# Shaping a minibinder against a GrpB-like protein

The target is a GrpB-like predicted nucleotidyltransferase of the UPF0157 family, from Alphaproteobacteria. Its binding site spans several strands, neighboring helices and the loops around them.

Target sequence: MERVNQLWFKAIHHIGSTSIAGIAAKPIIDILVALEDDECGRACAEAMQELGYEYRADGGIPGRHYYRKGNPRTHHVHMWVESHPDIERHLRFRNYLRSHPDEARAYEVLKRELAKRFVSDTLSYSHAKTEFCERIDILAQSKT

Starting binder, 64 residues: SKMTVKDAEERVDEILEEGKKIHEPNKPLKEYKEGMTPEILWANIVEMFRDMVELVKMMEERNQ

Computed backbone of the complex, before any changes:
Amino acid sequence: MERVNQLWFKAIHHIGSTSIAGIAAKPIIDILVALEDDECGRACAEAMQELGYEYRADGGIPGRHYYRKGNPRTHHVHMWVESHPDIERHLRFRNYLRSHPDEARAYEVLKRELAKRFVSDTLSYSHAKTEFCERIDILAQSKT
Amino acid sequence: SKMTVKDAEERVDEILEEGKKIHEPNKPLKEYKEGMTPEILWANIVEMFRDMVELVKMMEERNQ
Repeated sequence: MERVNQLWFKAIHHIGSTSIAGIAAKPIIDILVALEDDECGRACAEAMQELGYEYRADGGIPGRHYYRKGNPRTHHVHMWVESHPDIERHLRFRNYLRSHPDEARAYEVLKRELAKRFVSDTLSYSHAKTEFCERIDILAQSKT
Repeated sequence: SKMTVKDAEERVDEILEEGKKIHEPNKPLKEYKEGMTPEILWANIVEMFRDMVELVKMMEERNQ
């Protein structure tokens, strides 16, 4: 049966530190793409390759379709099916930091400190960042 | 509803307008040593969102 219209995208969002005013970030742009269904993520790999992006499968995050462009890298694309909870989690994080400059600055300071402390310890770096993100997620949800 | 090419163009225009209002110089930790200015960062943002419009277009053409 022909798939009438369902191998494309529901939404595109600018996320990550480059989407938050007033804080320093690596010059790597993060875009989030909400997919109609999971098949769309891998189905676009040839088109993405023509645009200069490399498919990285989930990149270690279950349910994600991950693409990168540039050497050194300048562009990250994160794709999830529309229903995936990581979409709202990323948007809540961005929106909260956009509206809470002190927390945005705290995030900036944290990332700089972690980069100094964990030069070769990726696990500890990721764990400490996760704790901050979880706290923000709780705060962002309690406003409603 | 699914995103058409026109929807993607409109969404990208919105994001770029929002970005002009909130764009700040970024200070990358170690990877930003030279040649990365606010102007170059902005150009990369524009390029990436234009890539997304083109992707939507290419996928519409390939799924016919």

Every structure and outcome here is computed, and none is measured. Each mutant alters the best binder so far, called the incumbent.

## The edges and center of the site

The first change is K27V, in binder helix 1, where lysine touches target A24. It is predicted to be harmless, and the incumbent stays. Valine finds no steady partner, suggesting that the lysine contact contributes little.

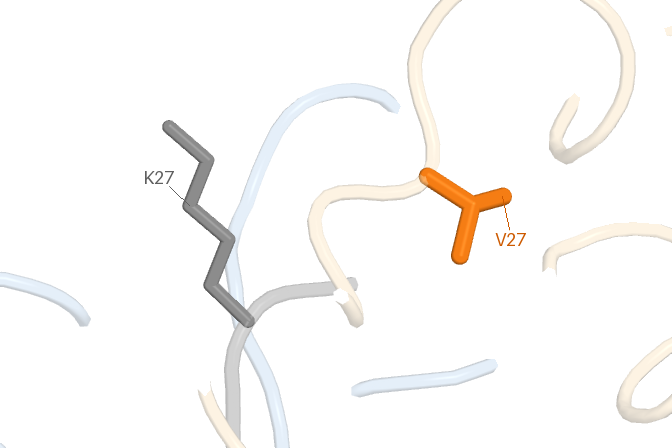
K27V, with the old binder overlaid on the new pose and no target residue in range; close-ups show old side chains gray, new ones orange and target residues blue. Dashes in these pictures mark polar contacts in a single prediction; only those that persist from model to model count as bonds in the text.

M59R replaces a helix 2 methionine lying against target F9 and C44. The mutant ranks lower. Arginine meets target W8 instead, and its charge probably suits the nonpolar patch poorly.

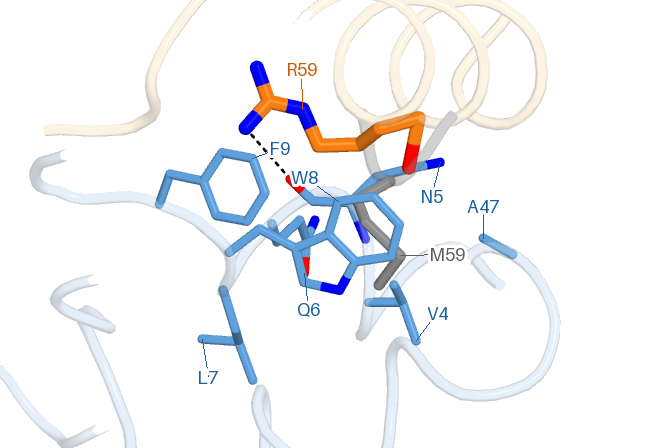
M59R beside target W8, F9 and A47.

Also in helix 2, D51L removes an aspartate that hydrogen-bonds to target Y53 and forms a salt bridge with target K69. The calculation strongly disfavors it. The binder cannot be placed reliably, so we can only suspect that a larger, nonpolar group fits badly here.

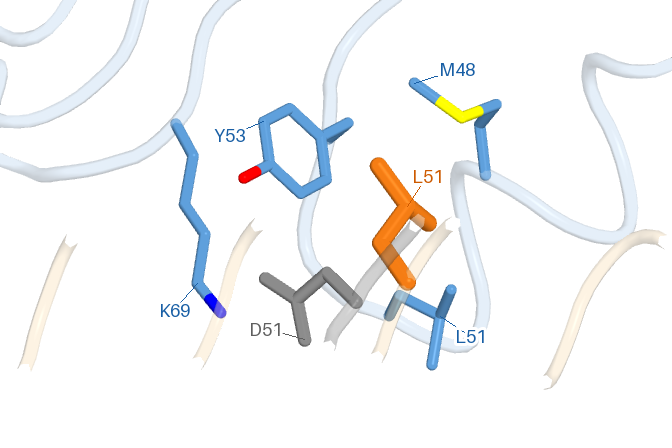
D51L with target M48, L51, Y53 and K69.

Next door, M52L alters a methionine nestled among target I12, I31, M48 and Y53. This mutant is predicted to bind more weakly. Leucine retains only target I12, perhaps because its shorter, branched chain cannot reach the rest in this pose.

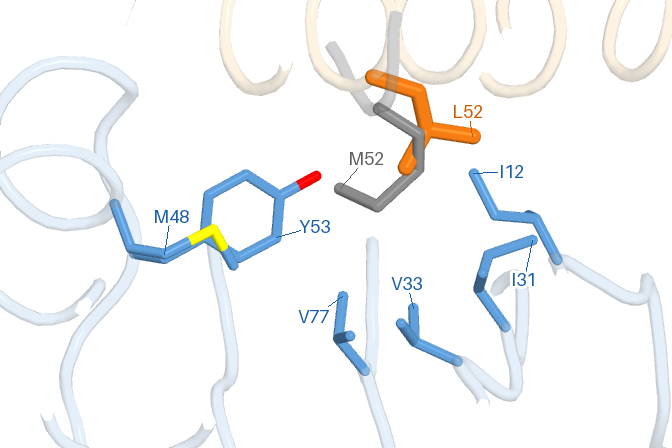
M52L among target I12, I31, M48 and Y53.

D51W puts tryptophan in place of the aspartate that engages target Y53 and K69. It ranks far lower, and the starting design remains the incumbent. Again the pose is uncertain, though bulk is a plausible problem for both replacements.

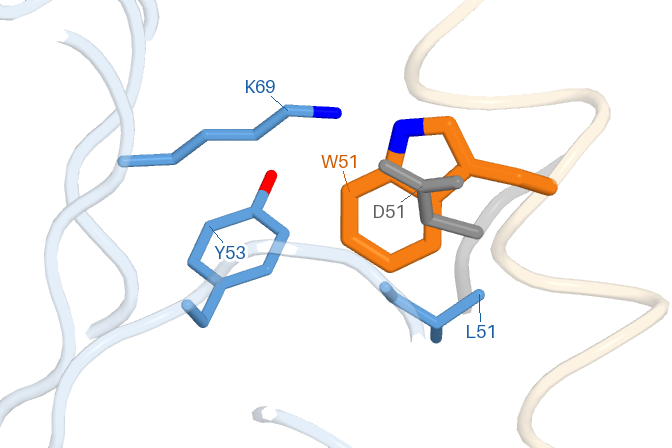
D51W near target L51, Y53 and K69.

## The binder's connecting loop

K30Y changes a loop lysine that has no lasting contact with the target. The mutant ranks higher and becomes the incumbent. Tyrosine lies against target A24, A25, K26, K111 and R112, while its backbone hydrogen-bonds to that of target A25. Binder K27 also gains hydrogen bonds to the target backbone at I20 and I23. The broad ring probably helps the loop settle onto this surface.

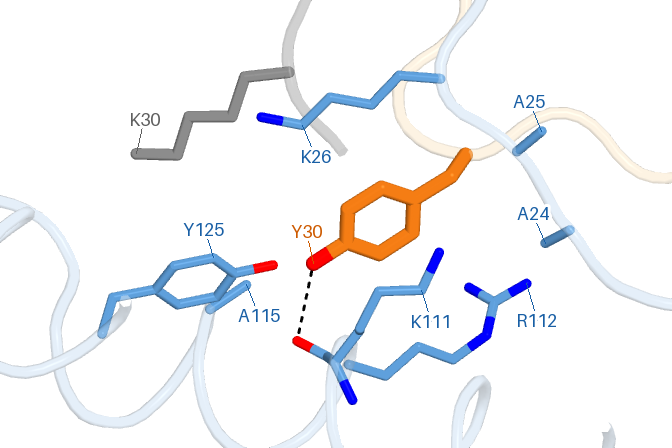
K30Y, old binder overlaid on the new pose, with target A24, A25, K26, K111 and R112.

## Helix 2 over the target's strands

M52L is now made with Y30 present, where the methionine touches target I12, I31 and M48. It is predicted to be very harmful. Leucine keeps the isoleucines but loses target M48, and binder S1, K2 and K27 also lose contacts. A wider shift in seating may explain the size of the penalty.

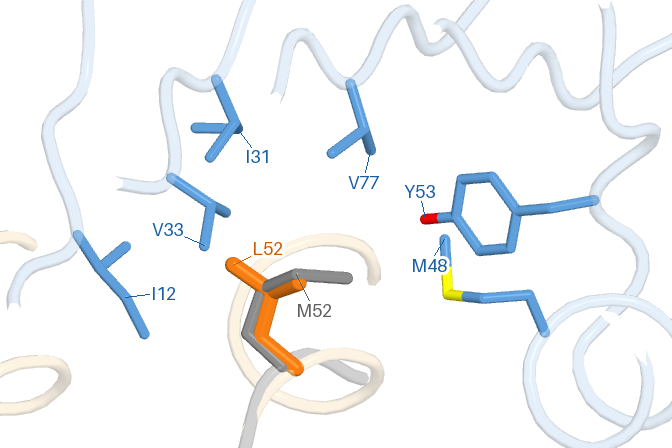
M52L in the Y30 binder, with target I12, I31 and M48.

M48G removes the side chain of the binder's own M48, which contacts target I29, I31, H75, H76 and V77. The calculation strongly favors this mutant, and it takes over as incumbent. Glycine only grazes target I31, Y53 and H75. Elsewhere, binder I15 gains target H13 and binder H23 hydrogen-bonds to the backbone of target T18, although Y30 loses its backbone bond.

Glycine usually destabilizes a helix, so something presumably repays that cost. One reading is that methionine acts as a wedge, and that removing it lets the binder sit better. A residue with many contacts may still be in the way.

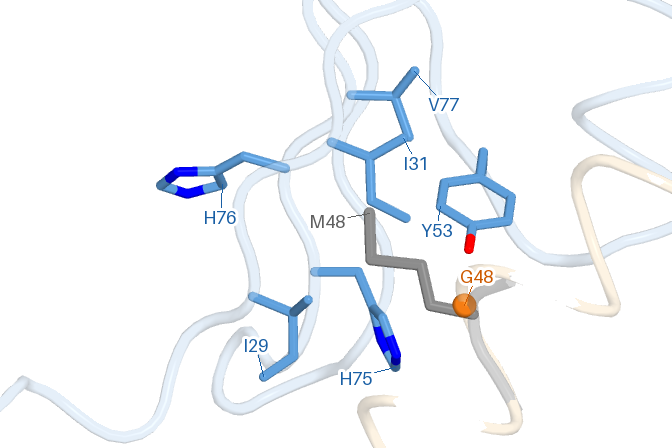
Binder M48G facing target I29, I31, Y53, H75 and V77.

## The N terminus and the loop region

K2S shortens a lysine near the binder's N terminus that rests on target L7. The ranking hardly moves, and the change is not kept. Serine holds that contact and adds a hydrogen bond to target E36, which may be worth little in competition with water.

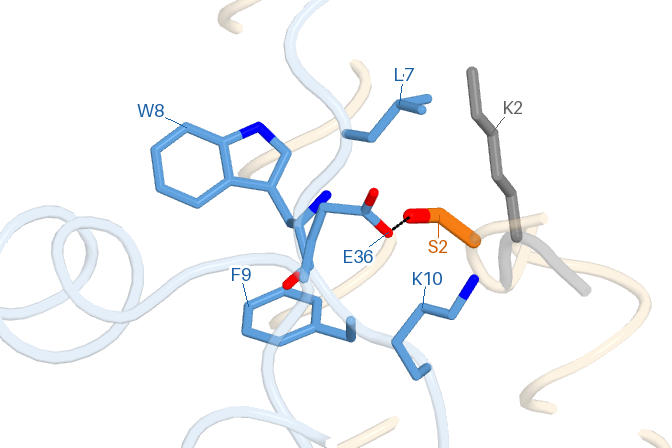
K2S with target L7 and E36.

In the connecting loop, K33P replaces a lysine touching target P27. The predicted effect is neutral, so lysine stays. Proline touches the same partner, suggesting that this contact needs no charge.

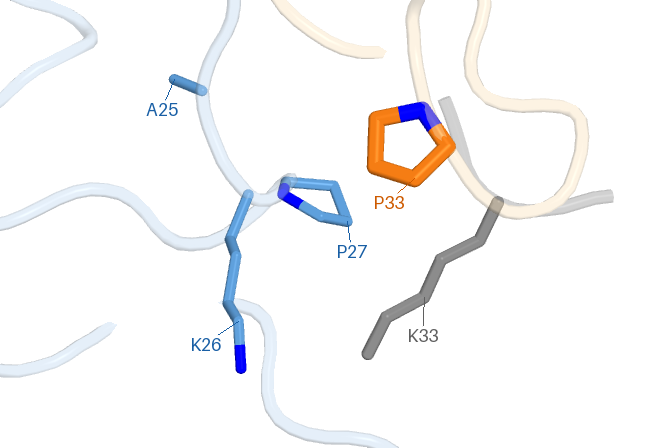
K33P, old binder overlaid on the new pose, with target A25, K26 and P27.

L29T falls at the end of helix 1, where the leucine's backbone hydrogen-bonds to that of target A24. The mutant ranks level with the incumbent and is set aside. Threonine makes no persistent contact, so the bond seems dispensable.

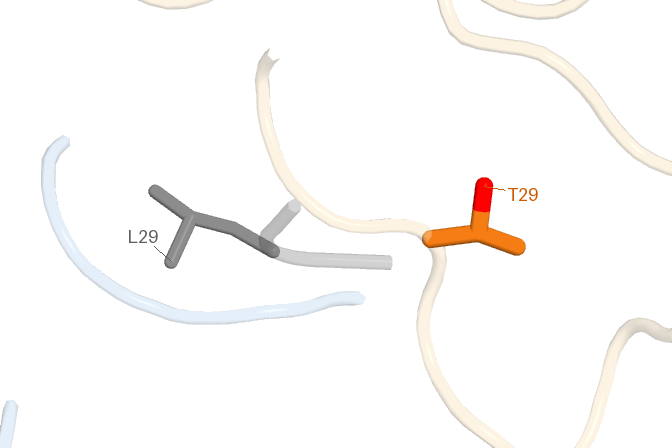
L29T, old binder overlaid on the new pose, with no target residue near enough to draw.

L29K swaps the same leucine, bonded to target A24, for lysine. The calculation is again indifferent, and leucine remains. Lysine also fails to engage the target steadily, and this position appears tolerant.

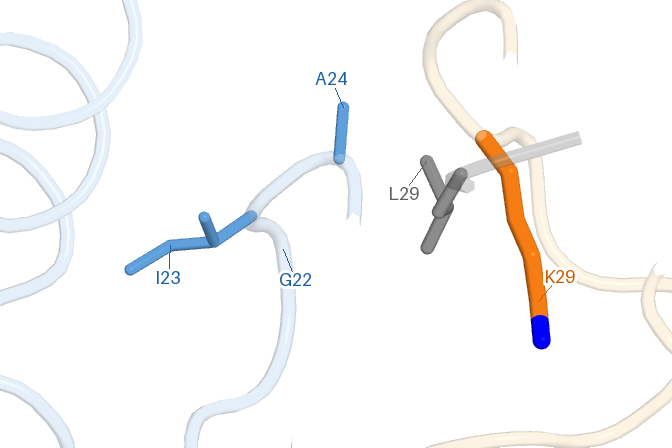
L29K near target G22, I23 and A24.

## Helix 2 beside the target's helix

D51T replaces the aspartate still paired with target Y53 and K69. It is predicted to be harmless but is not adopted. Threonine gives up both polar interactions and touches target L51. Those bonds are therefore not essential in this incumbent. Size may be what counts against leucine and tryptophan, although both are tested only in the starting background.

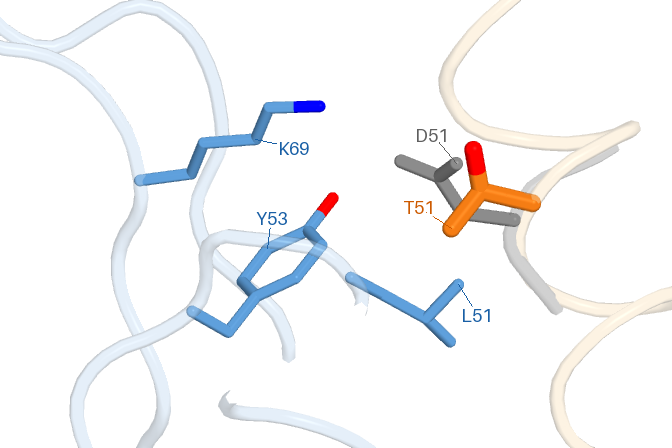
D51T with target L51, Y53 and K69.

L55F enlarges a leucine that meets target F9, C44 and M48. Predicted binding is about the same, and the incumbent stands. The ring adds target A47, while binder M59 loses target F9 and C44, so gains and losses may cancel.

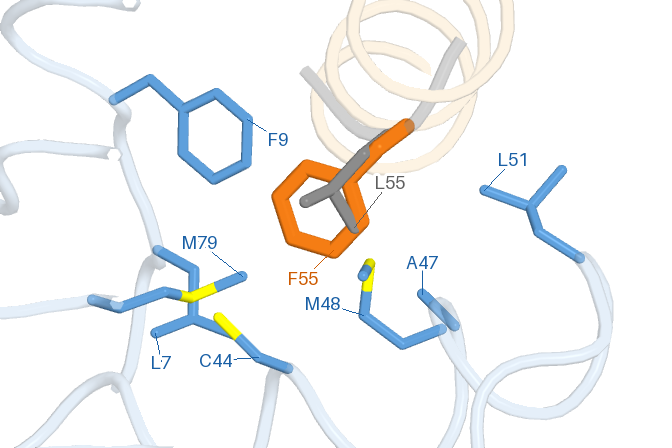
L55F among target F9, C44, A47 and M48.

M52I changes a methionine that now reaches target I12, I31, M48, Y53 and V77. The two designs rank alike, and methionine is retained. Isoleucine contacts target I12, I31, V33 and V77, apparently an adequate alternative set of hydrophobic partners.

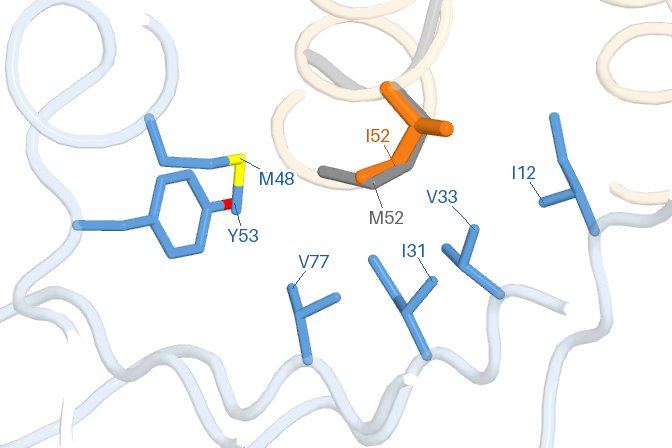
M52I with target I12, I31, V33 and V77.

M58T trims a methionine lying along target A47, E50 and L51. The calculation shows no real preference, so the change is dropped. Threonine reaches only target A47, which suggests that the other contacts add little.

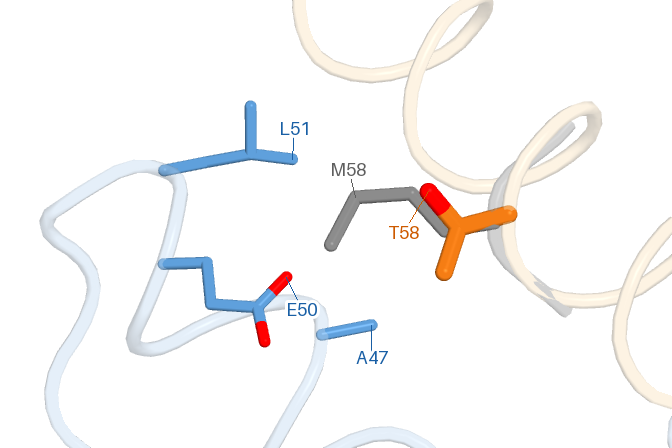
M58T beside target A47, E50 and L51.

## Helix 1 at the target's loop

P25I replaces a proline late in helix 1 that has no steady target partner. The mutant is predicted to bind more tightly and becomes the incumbent. Isoleucine rests against target A21, binder I22 shifts from target A21 to I20, and binder N26 hydrogen-bonds to the backbone of target I20. Both the added nonpolar contact and release from proline's backbone constraint could contribute.

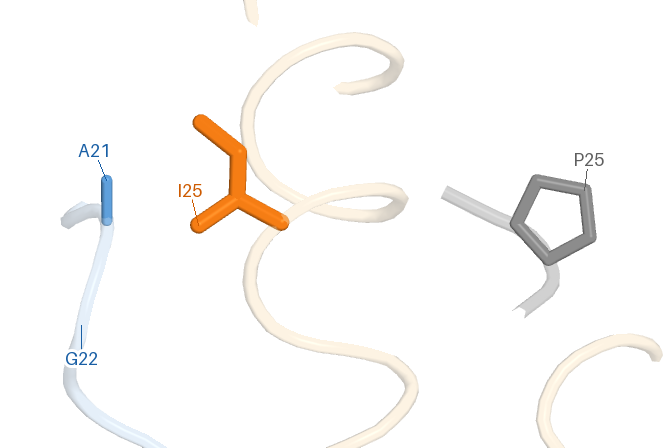
P25I, old binder overlaid on the new pose, with target A21 and G22.

## The hydrophobic center

In this incumbent, M52L again replaces a methionine contacting target I12, I31, M48, Y53 and V77. Here it is predicted to be harmless, though it is not carried forward. Leucine reaches only target I12 and I31, so local contacts do not explain why the earlier penalty disappears. A binder better seated elsewhere may depend less on this side chain.

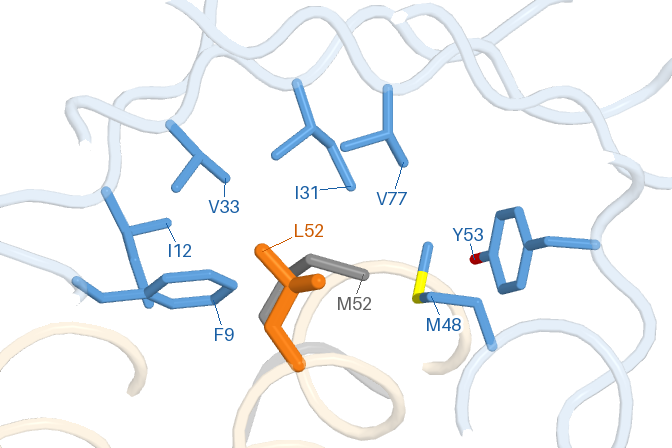
M52L in the I25 binder, with target I12, I31, M48, Y53 and V77.

## The whole interface

The best design carries K30Y, M48G and P25I. It ranks far higher than the start, and its interface is predicted with confidence.

Final sequence: SKMTVKDAEERVDEILEEGKKIHEINKPLYEYKEGMTPEILWANIVEGFRDMVELVKMMEERNQ

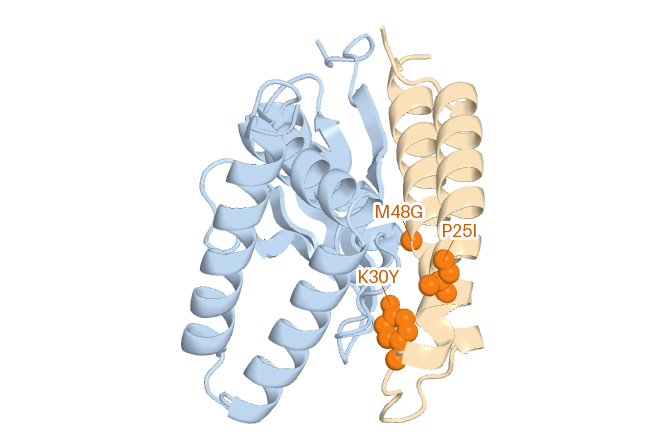
The final complex, with the target pale blue, the binder pale orange and side chains that differ from the start as orange spheres.

The predictions favor a hydrophobic face on binder helix 2. Binder F49 and M52 cover target I12 and I31, while binder L55, V56 and M59 gather around target F9. Methionine is the safest choice at 52, since leucine is tolerated in only one background tested. Position 55 accepts leucine or phenylalanine, and 59 does better with methionine than arginine. At 48, glycine is strongly preferred to methionine, probably because the target's strands need room.

Along the target loop from I20 to P27, the predictions favor isoleucine at binder position 25 and tyrosine at 30, whereas the changes tried at 2, 27, 29 and 33 matter little. Binder M3, R11 and I15 engage the target around I12, and binder E47 pairs with target K69, but these positions, like 49 and 56, are untested. Beside target Y53 and K69, the predictions favor keeping binder position 51 small and polar, as aspartate or threonine, and avoiding bulky nonpolar side chains.